Biochemist: The target is an ArsC/Spx/MgsR family protein from Lactococcus garvieae: MIYIYCDKSDNRFQKSVVWLQDHKLDFSIINPRSITTDLIFQALRVSENGFDDLLIPFEKMSSEKKEIYQFFCDDSMPVSTLLSVLRYTPMLMKSPMIFDDKNLMTGFDEYEIRKFLPRAYRELTRFR

The starting binder is a nanobody, numbered sequentially: QVQLVESGGGLVQAGGSLRLSCAASGYTFDIGLMGWFRQAPGKEREGVAAMFPDTDLRLYADSVKGRFTISRDKGKNTVYLQMDSLKPEDTATYYCAALGEGDDGEERLHWGQGTQVTVSS

Folding the sequences together gives this model.
């Protein structure tokens, strides 16, 4: 199952949805109220760089988000606790975030999104 | 439209106790978190305690663990900070904060005006 987490519907979210629909891929949309610790953990497991792939870089956060991050996100915190914090502070995560059991993409990139295609589909399009 | 009103600050001797209250109005009950921050003169504002909806998760700054307890009143948008075993280092302006949707649909951190806590030795 492909999941799309989106904080706000923006141009990159809309491009991602259209692309998946055009390629007839099934997906589920997750918003801040429906995100769960299990879904955040799924994205974490397929990330290359752990939480750095999920979180907005600190220096790019607004001053309000920096205050939330500095108090609620601690490097010594157990992973399970940080997942629970992020469930209730989802504005600290990158958006859109697209993931399945094998892949994670944040934002929209027309080349990176192709990794969500079935292997058979990718082989056919490569030889065409 | 969102208003946060703190109360319960004052002057207290070291080792004493205070209970702060924060009443929120103009909110729906589905805001993300409520908590307390503090700022001493010449220092950056720091988080003190926070609690989340629909969970027993509560976060405390290391400097207040075991001495401060955050709680809320069910059915009302009111959060409390029980401060026990107060130290002069706890002297600060205490601010209530809440995460919620603003008028423009953006998640915003809303702040109260603050209440002064002074702990004398």

Where do they meet?

Structural biologist: Mainly on a helical, largely hydrophobic target surface that includes I68, F71, F72, Y88 and M91, with acidic E64 and E67 alongside. The nanobody uses all three CDRs and some framework. Every structure and binding outcome here is computed, not measured.

Biochemist: The first mutant has T to I at position 28, L to I at position 33 and D to E at position 54. T28 has no steady contact, L33 rests on target F72, and D54 grazes target Y88. Which binds more tightly, mutant or starting template?

Structural biologist: Neither; the predictions look equivalent, so the template stays. I33 reaches both F72 and Y88, but I28 makes no steady contact and E54 still only grazes.

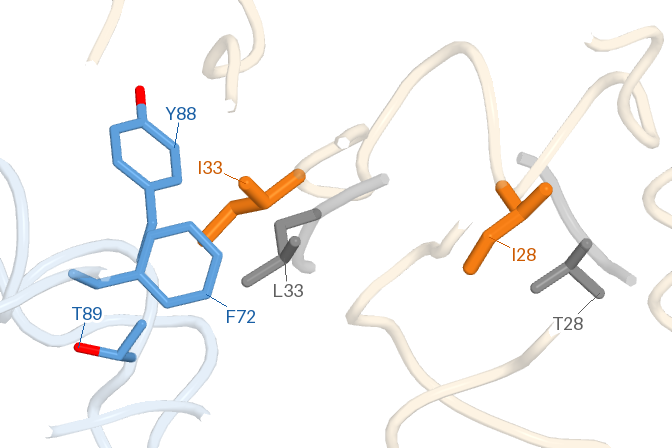
Replacements at positions 28 and 33, old side chains gray and new ones orange, with target F72, Y88 and T89 in blue. The close-ups each come from a single predicted structure, whose polar contacts are dashed; some don't hold up in repeat predictions, and the text doesn't count them.

Biochemist: Next, L to I at position 33 again, with E to Q at position 107 in CDR3, where the glutamate has no steady partner. True or false: binding changes very little.

Structural biologist: False; predicted binding improves, and this becomes the template. I33 again adds target Y88, while Q107 lies against target M91. Since I33 brought no gain in the previous combination, I suspect Q107: a neutral amide should tolerate a greasy neighbour better than a carboxylate does.

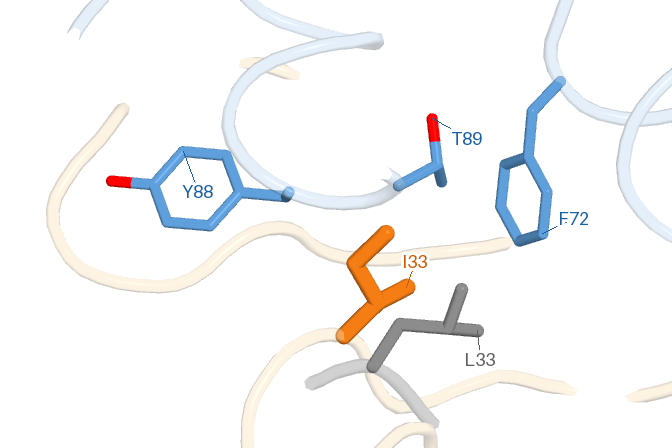
L to I at position 33, with target F72, Y88 and T89.

Biochemist: Now F to M at position 52 and R to S at position 108. F52 sits against target V85 and Y88; R108 just brushes target E64. Gain, loss or wash?

Structural biologist: A predicted wash, so neither is kept. M52 only skims target F72 and Y88, and S108 still brushes E64. The aromatic ring appears dispensable.

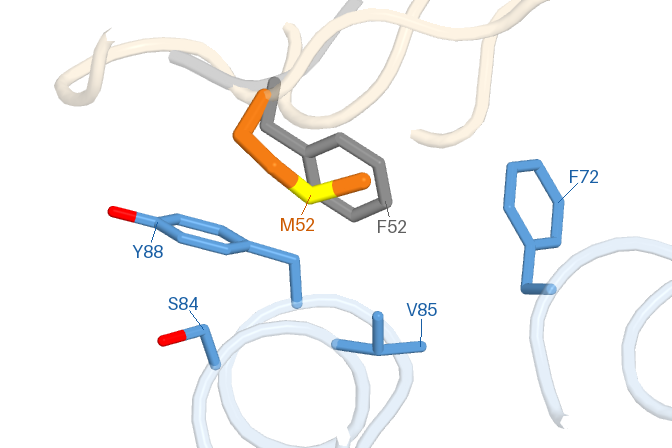
F to M at position 52, with target F72, V85 and Y88.

Biochemist: What is your verdict on F to I at position 52, P to L at position 53 and E to D at position 106? Like F52, P53 touches target Y88; E106 forms a salt bridge with target K8.

Structural biologist: Neutral; computed binding is flat and the template stands. I52 contacts target S84, V85 and Y88, while L53 loses touch. D106 keeps the bridge but approaches the like charge of target D7. Small gains and losses may cancel.

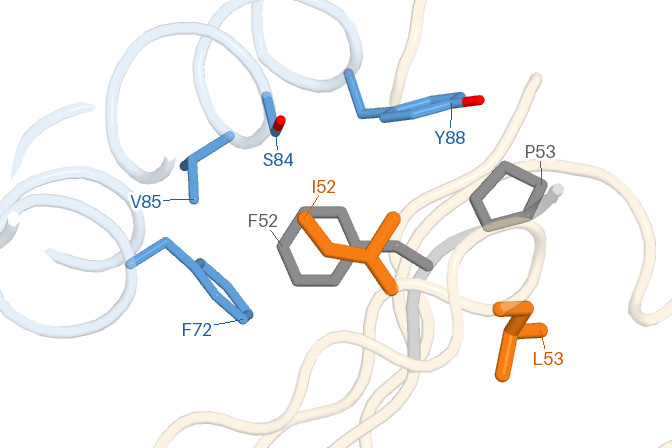
Replacements at positions 52 and 53, with target S84, V85 and Y88.

Biochemist: Take P to Y at position 53 and L to Y at position 109. L109 leans on target I68, and its backbone hydrogen-bonds to target E64. Briefly, the effect on binding?

Structural biologist: They are predicted to impair it, so both are dropped. Y53 finds no steady partner. Y109 spreads over target E64, I68 and M91 but lacks the hydrogen bond. Losing that bond or the proline's rigidity could be responsible.

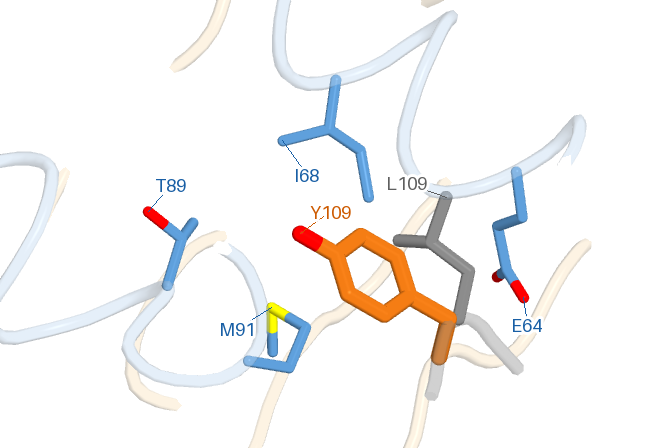
L to Y at position 109, with target E64, I68 and M91.

Biochemist: Consider A to Y at position 50 and F to W at position 52. A50 nestles against target F71 and F72, and F52 against V85 and Y88. Does this impair binding?

Structural biologist: Yes, in the prediction, and the template stays. No reliable bound arrangement emerges, so the new contacts are unknown. Two enlarged side chains may crowd the target's aromatic rings.

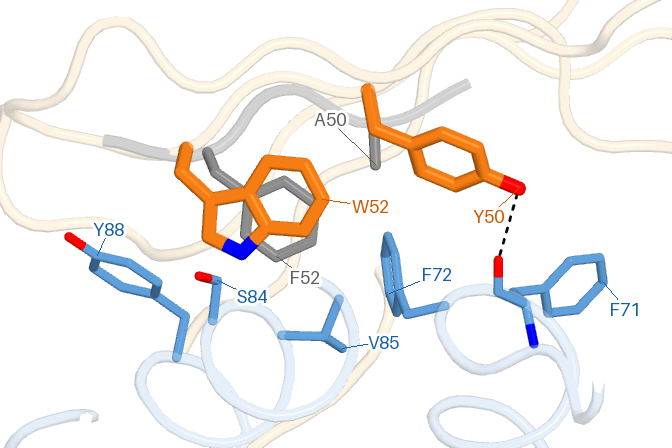
Replacements at positions 50 and 52, with target F71, F72 and Y88.

Biochemist: Then F to Q at position 52 and P to G at position 53, both residues that contact target Y88. Does mutant or template bind more tightly?

Structural biologist: The template is predicted to, and it stays. Again the complex is too uncertain to read. Plausibly, a polar amide suits this hydrophobic patch poorly, or glycine loosens CDR2.

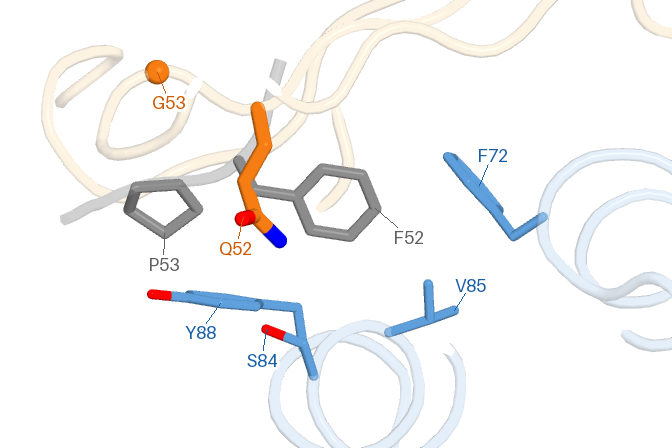
Replacements at positions 52 and 53, with target V85 and Y88.

Biochemist: Next come P to N at position 53, L to I at position 59 and L to E at position 99. The old residues touch target Y88, F72, and T89 with M91, respectively. True or false: little changes.

Structural biologist: False; predicted binding deteriorates, and none is kept. N53 has no steady contact, I59 meets target F71 and F72, and E99 merely grazes Y88. A charge replacing hydrophobic packing at 99 is a likely cost, though the three effects can't be separated.

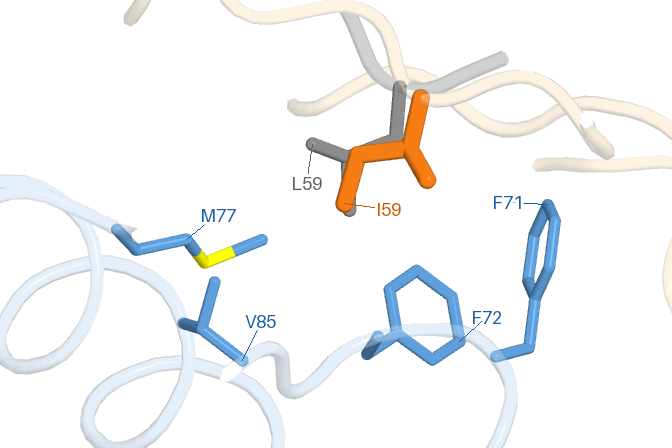
L to I at position 59, with target F71, F72 and M77.

Biochemist: How about I to W at position 33 with F to I at position 52? I33 lies on target F72 and Y88, F52 on V85 and Y88. Gain, loss or wash?

Structural biologist: A large predicted gain, giving a new template. W33 spans target I68, F72 and T89, and I52 retains Y88. Binder E101 now lies against target R33, while binder E106 loses its bridge to target K8. I52 appeared earlier in a neutral mutant, so the broad indole probably does most of the work by filling space between those target residues.

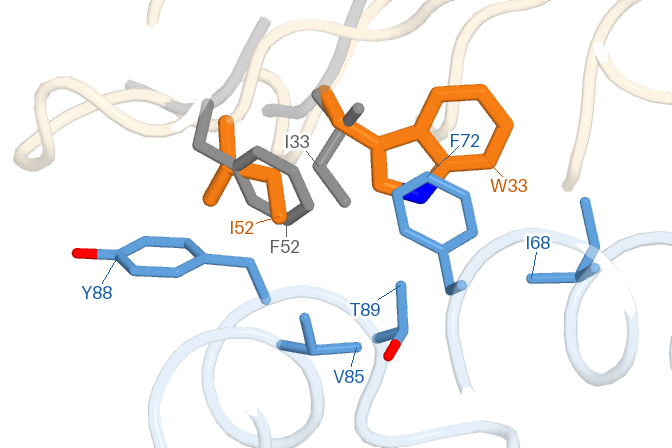
Replacements at positions 33 and 52, with target I68, F72, Y88 and T89.

Biochemist: Now G to Q at position 32, D to E at position 54 and E to M at position 101. G32 grazes target Y88, D54 has no steady contact, and E101 forms a salt bridge with target R33. Your verdict?

Structural biologist: Favourable; predicted binding goes up, and all three enter the template. Q32 and E54 both reach Y88, and M101 lies across target P32, R33 and P90. Binder W33 now hydrogen-bonds to target T89, the binder's G102 backbone to target R33, and binder Q107 to target D7. Together, the added contacts seem to outweigh the lost bridge.

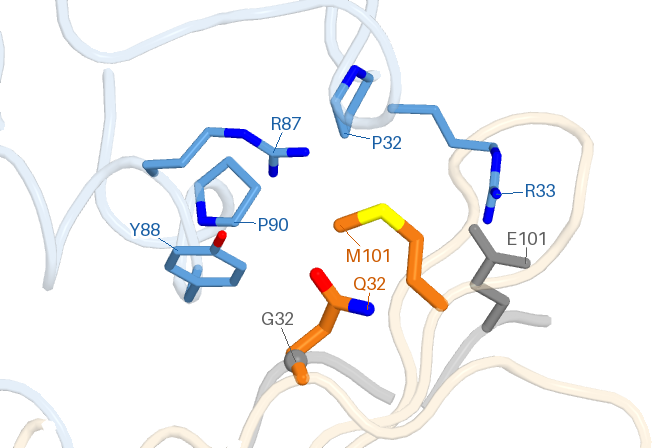
Replacements at positions 32 and 101, with target P32, R33, Y88 and P90.

Biochemist: Take W to I at position 33 and T to I at position 55. W33 engages target I68, F72 and T89; T55 touches target Y88. Briefly, the effect?

Structural biologist: Weaker predicted binding, so the template holds. I55 keeps Y88, but I33 touches only Y88, and binder F37 and R45 lose packing against target I68 and E67. Isoleucine probably can't match the indole's reach, and it lacks its hydrogen-bond donor.

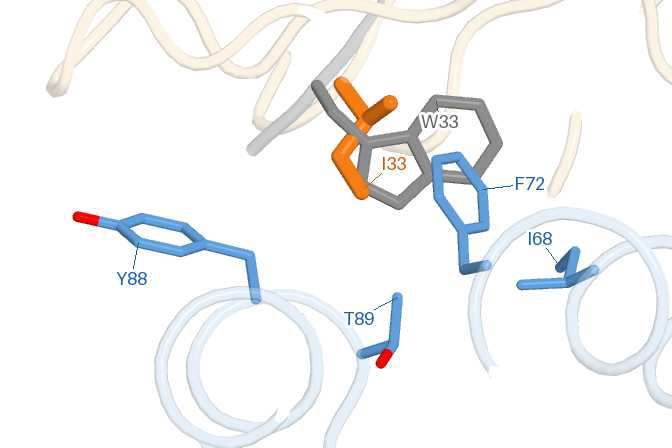
W to I at position 33, with target I68, F72, Y88 and T89.

Biochemist: Next, L to D at position 59 and G to S at position 105. L59 rests on target F71, F72 and M77; G105 skims target D7, P32 and R33. Does this impair binding?

Structural biologist: Yes, severely in the prediction, and both are discarded. D59 hydrogen-bonds to the target's F72 backbone and S105 to target R33, but the M77 contact goes. Burying a carboxylate against two phenylalanines likely costs far more than those bonds repay.

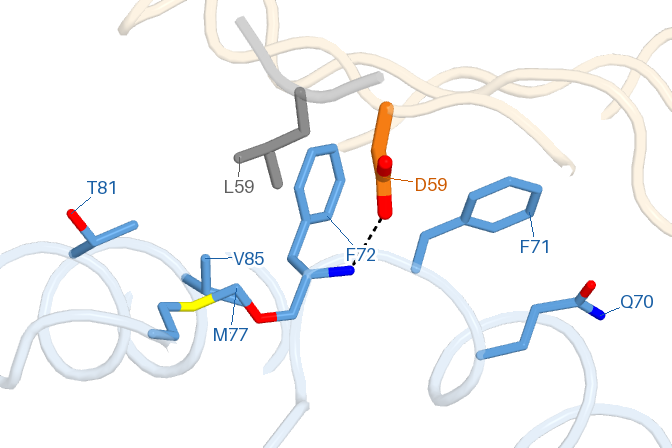
L to D at position 59, with target F71, F72 and M77.

Biochemist: And Q to H at position 32 with L to V at position 59? Q32 lies on target Y88, and L59 on that same hydrophobic cluster. Which binds more tightly, mutant or template?

Structural biologist: The template, by prediction, so it stays. H32 keeps Y88 and adds a hydrogen bond to its backbone, while V59 falls short of target M77. Leucine's length may matter, though histidine could share the blame.

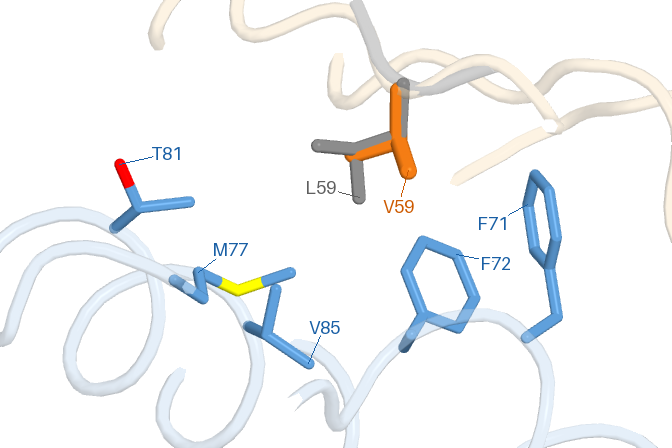
L to V at position 59, with target F71, F72 and M77.

Biochemist: Now T to I at position 55, which touches target Y88, and E to D at position 106, currently without a steady partner. True or false: binding changes very little.

Structural biologist: True, as modelled, and neither is kept. I55 still touches Y88 and D106 stays free. That supports tryptophan's removal as the cause of the earlier loss involving I55.

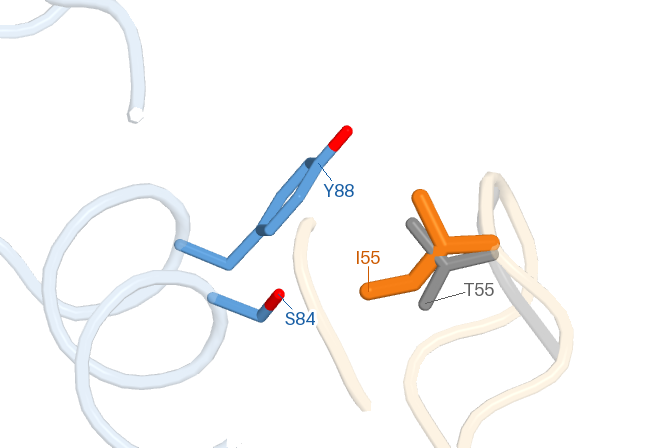
T to I at position 55, with target S84 and Y88.

Biochemist: Take L to Q at position 99 and G to N at position 102. L99 contacts target T89 and M91; the G102 backbone hydrogen-bonds to target R33. Gain, loss or wash?

Structural biologist: A predicted wash, leaving the template unchanged. Q99 keeps M91 and hydrogen-bonds to the target's Y88 backbone, while N102 preserves the bond to R33. Position 99 seems to accept a neutral amide more readily than a charge.

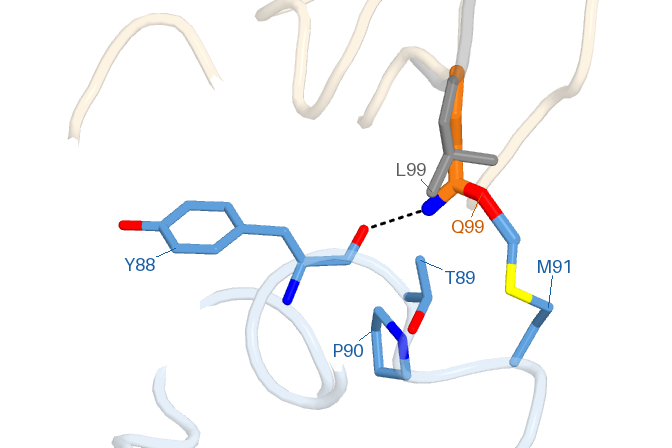
L to Q at position 99, with target Y88, T89 and M91.

Biochemist: Which design comes out best overall?

Structural biologist: The current template, carrying Q32, W33, I52, E54, M101 and Q107. It has a confidently modelled interface and is predicted to bind far better than the start: QVQLVESGGGLVQAGGSLRLSCAASGYTFDIQWMGWFRQAPGKEREGVAAMIPETDLRLYADSVKGRFTISRDKGKNTVYLQMDSLKPEDTATYYCAALGMGDDGEQRLHWGQGTQVTVSS

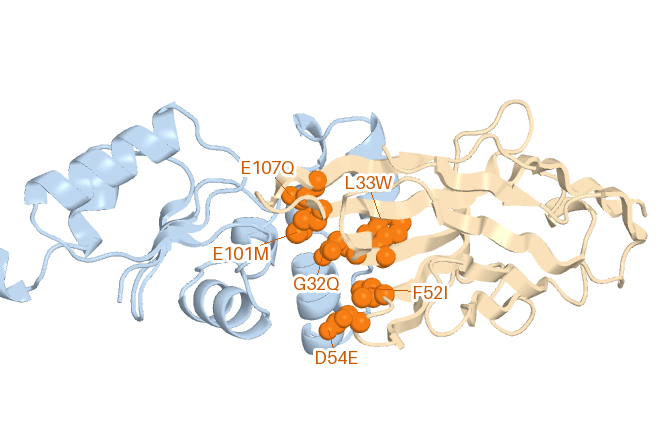
The whole final complex, target pale blue and binder pale orange, with side chains that differ from the start as orange spheres.

Biochemist: So what does this target want from a binder?

Structural biologist: The predictions favor hydrophobic coverage edged with hydrogen bonds. Binder position 33 does best with tryptophan, meeting target I68, F72 and T89. Small A50 and full-length L59 suit target F71 and F72, with the leucine also reaching M77. Target Y88 takes a moderately sized hydrophobe at 52, flanked by Q32 and E54. In CDR3, uncharged residues at 99, 101 and 107 cover the target around P90 and M91, while L109 and framework F37, R45 and W111 between them engage target E64, E67 and I68.

The predictions disfavor acids at 59 or 99, shortening 59, enlarging 50 and 52 together, and pairing a polar 52 with glycine at 53. Every mutant combined replacements, so these individual preferences remain inferences.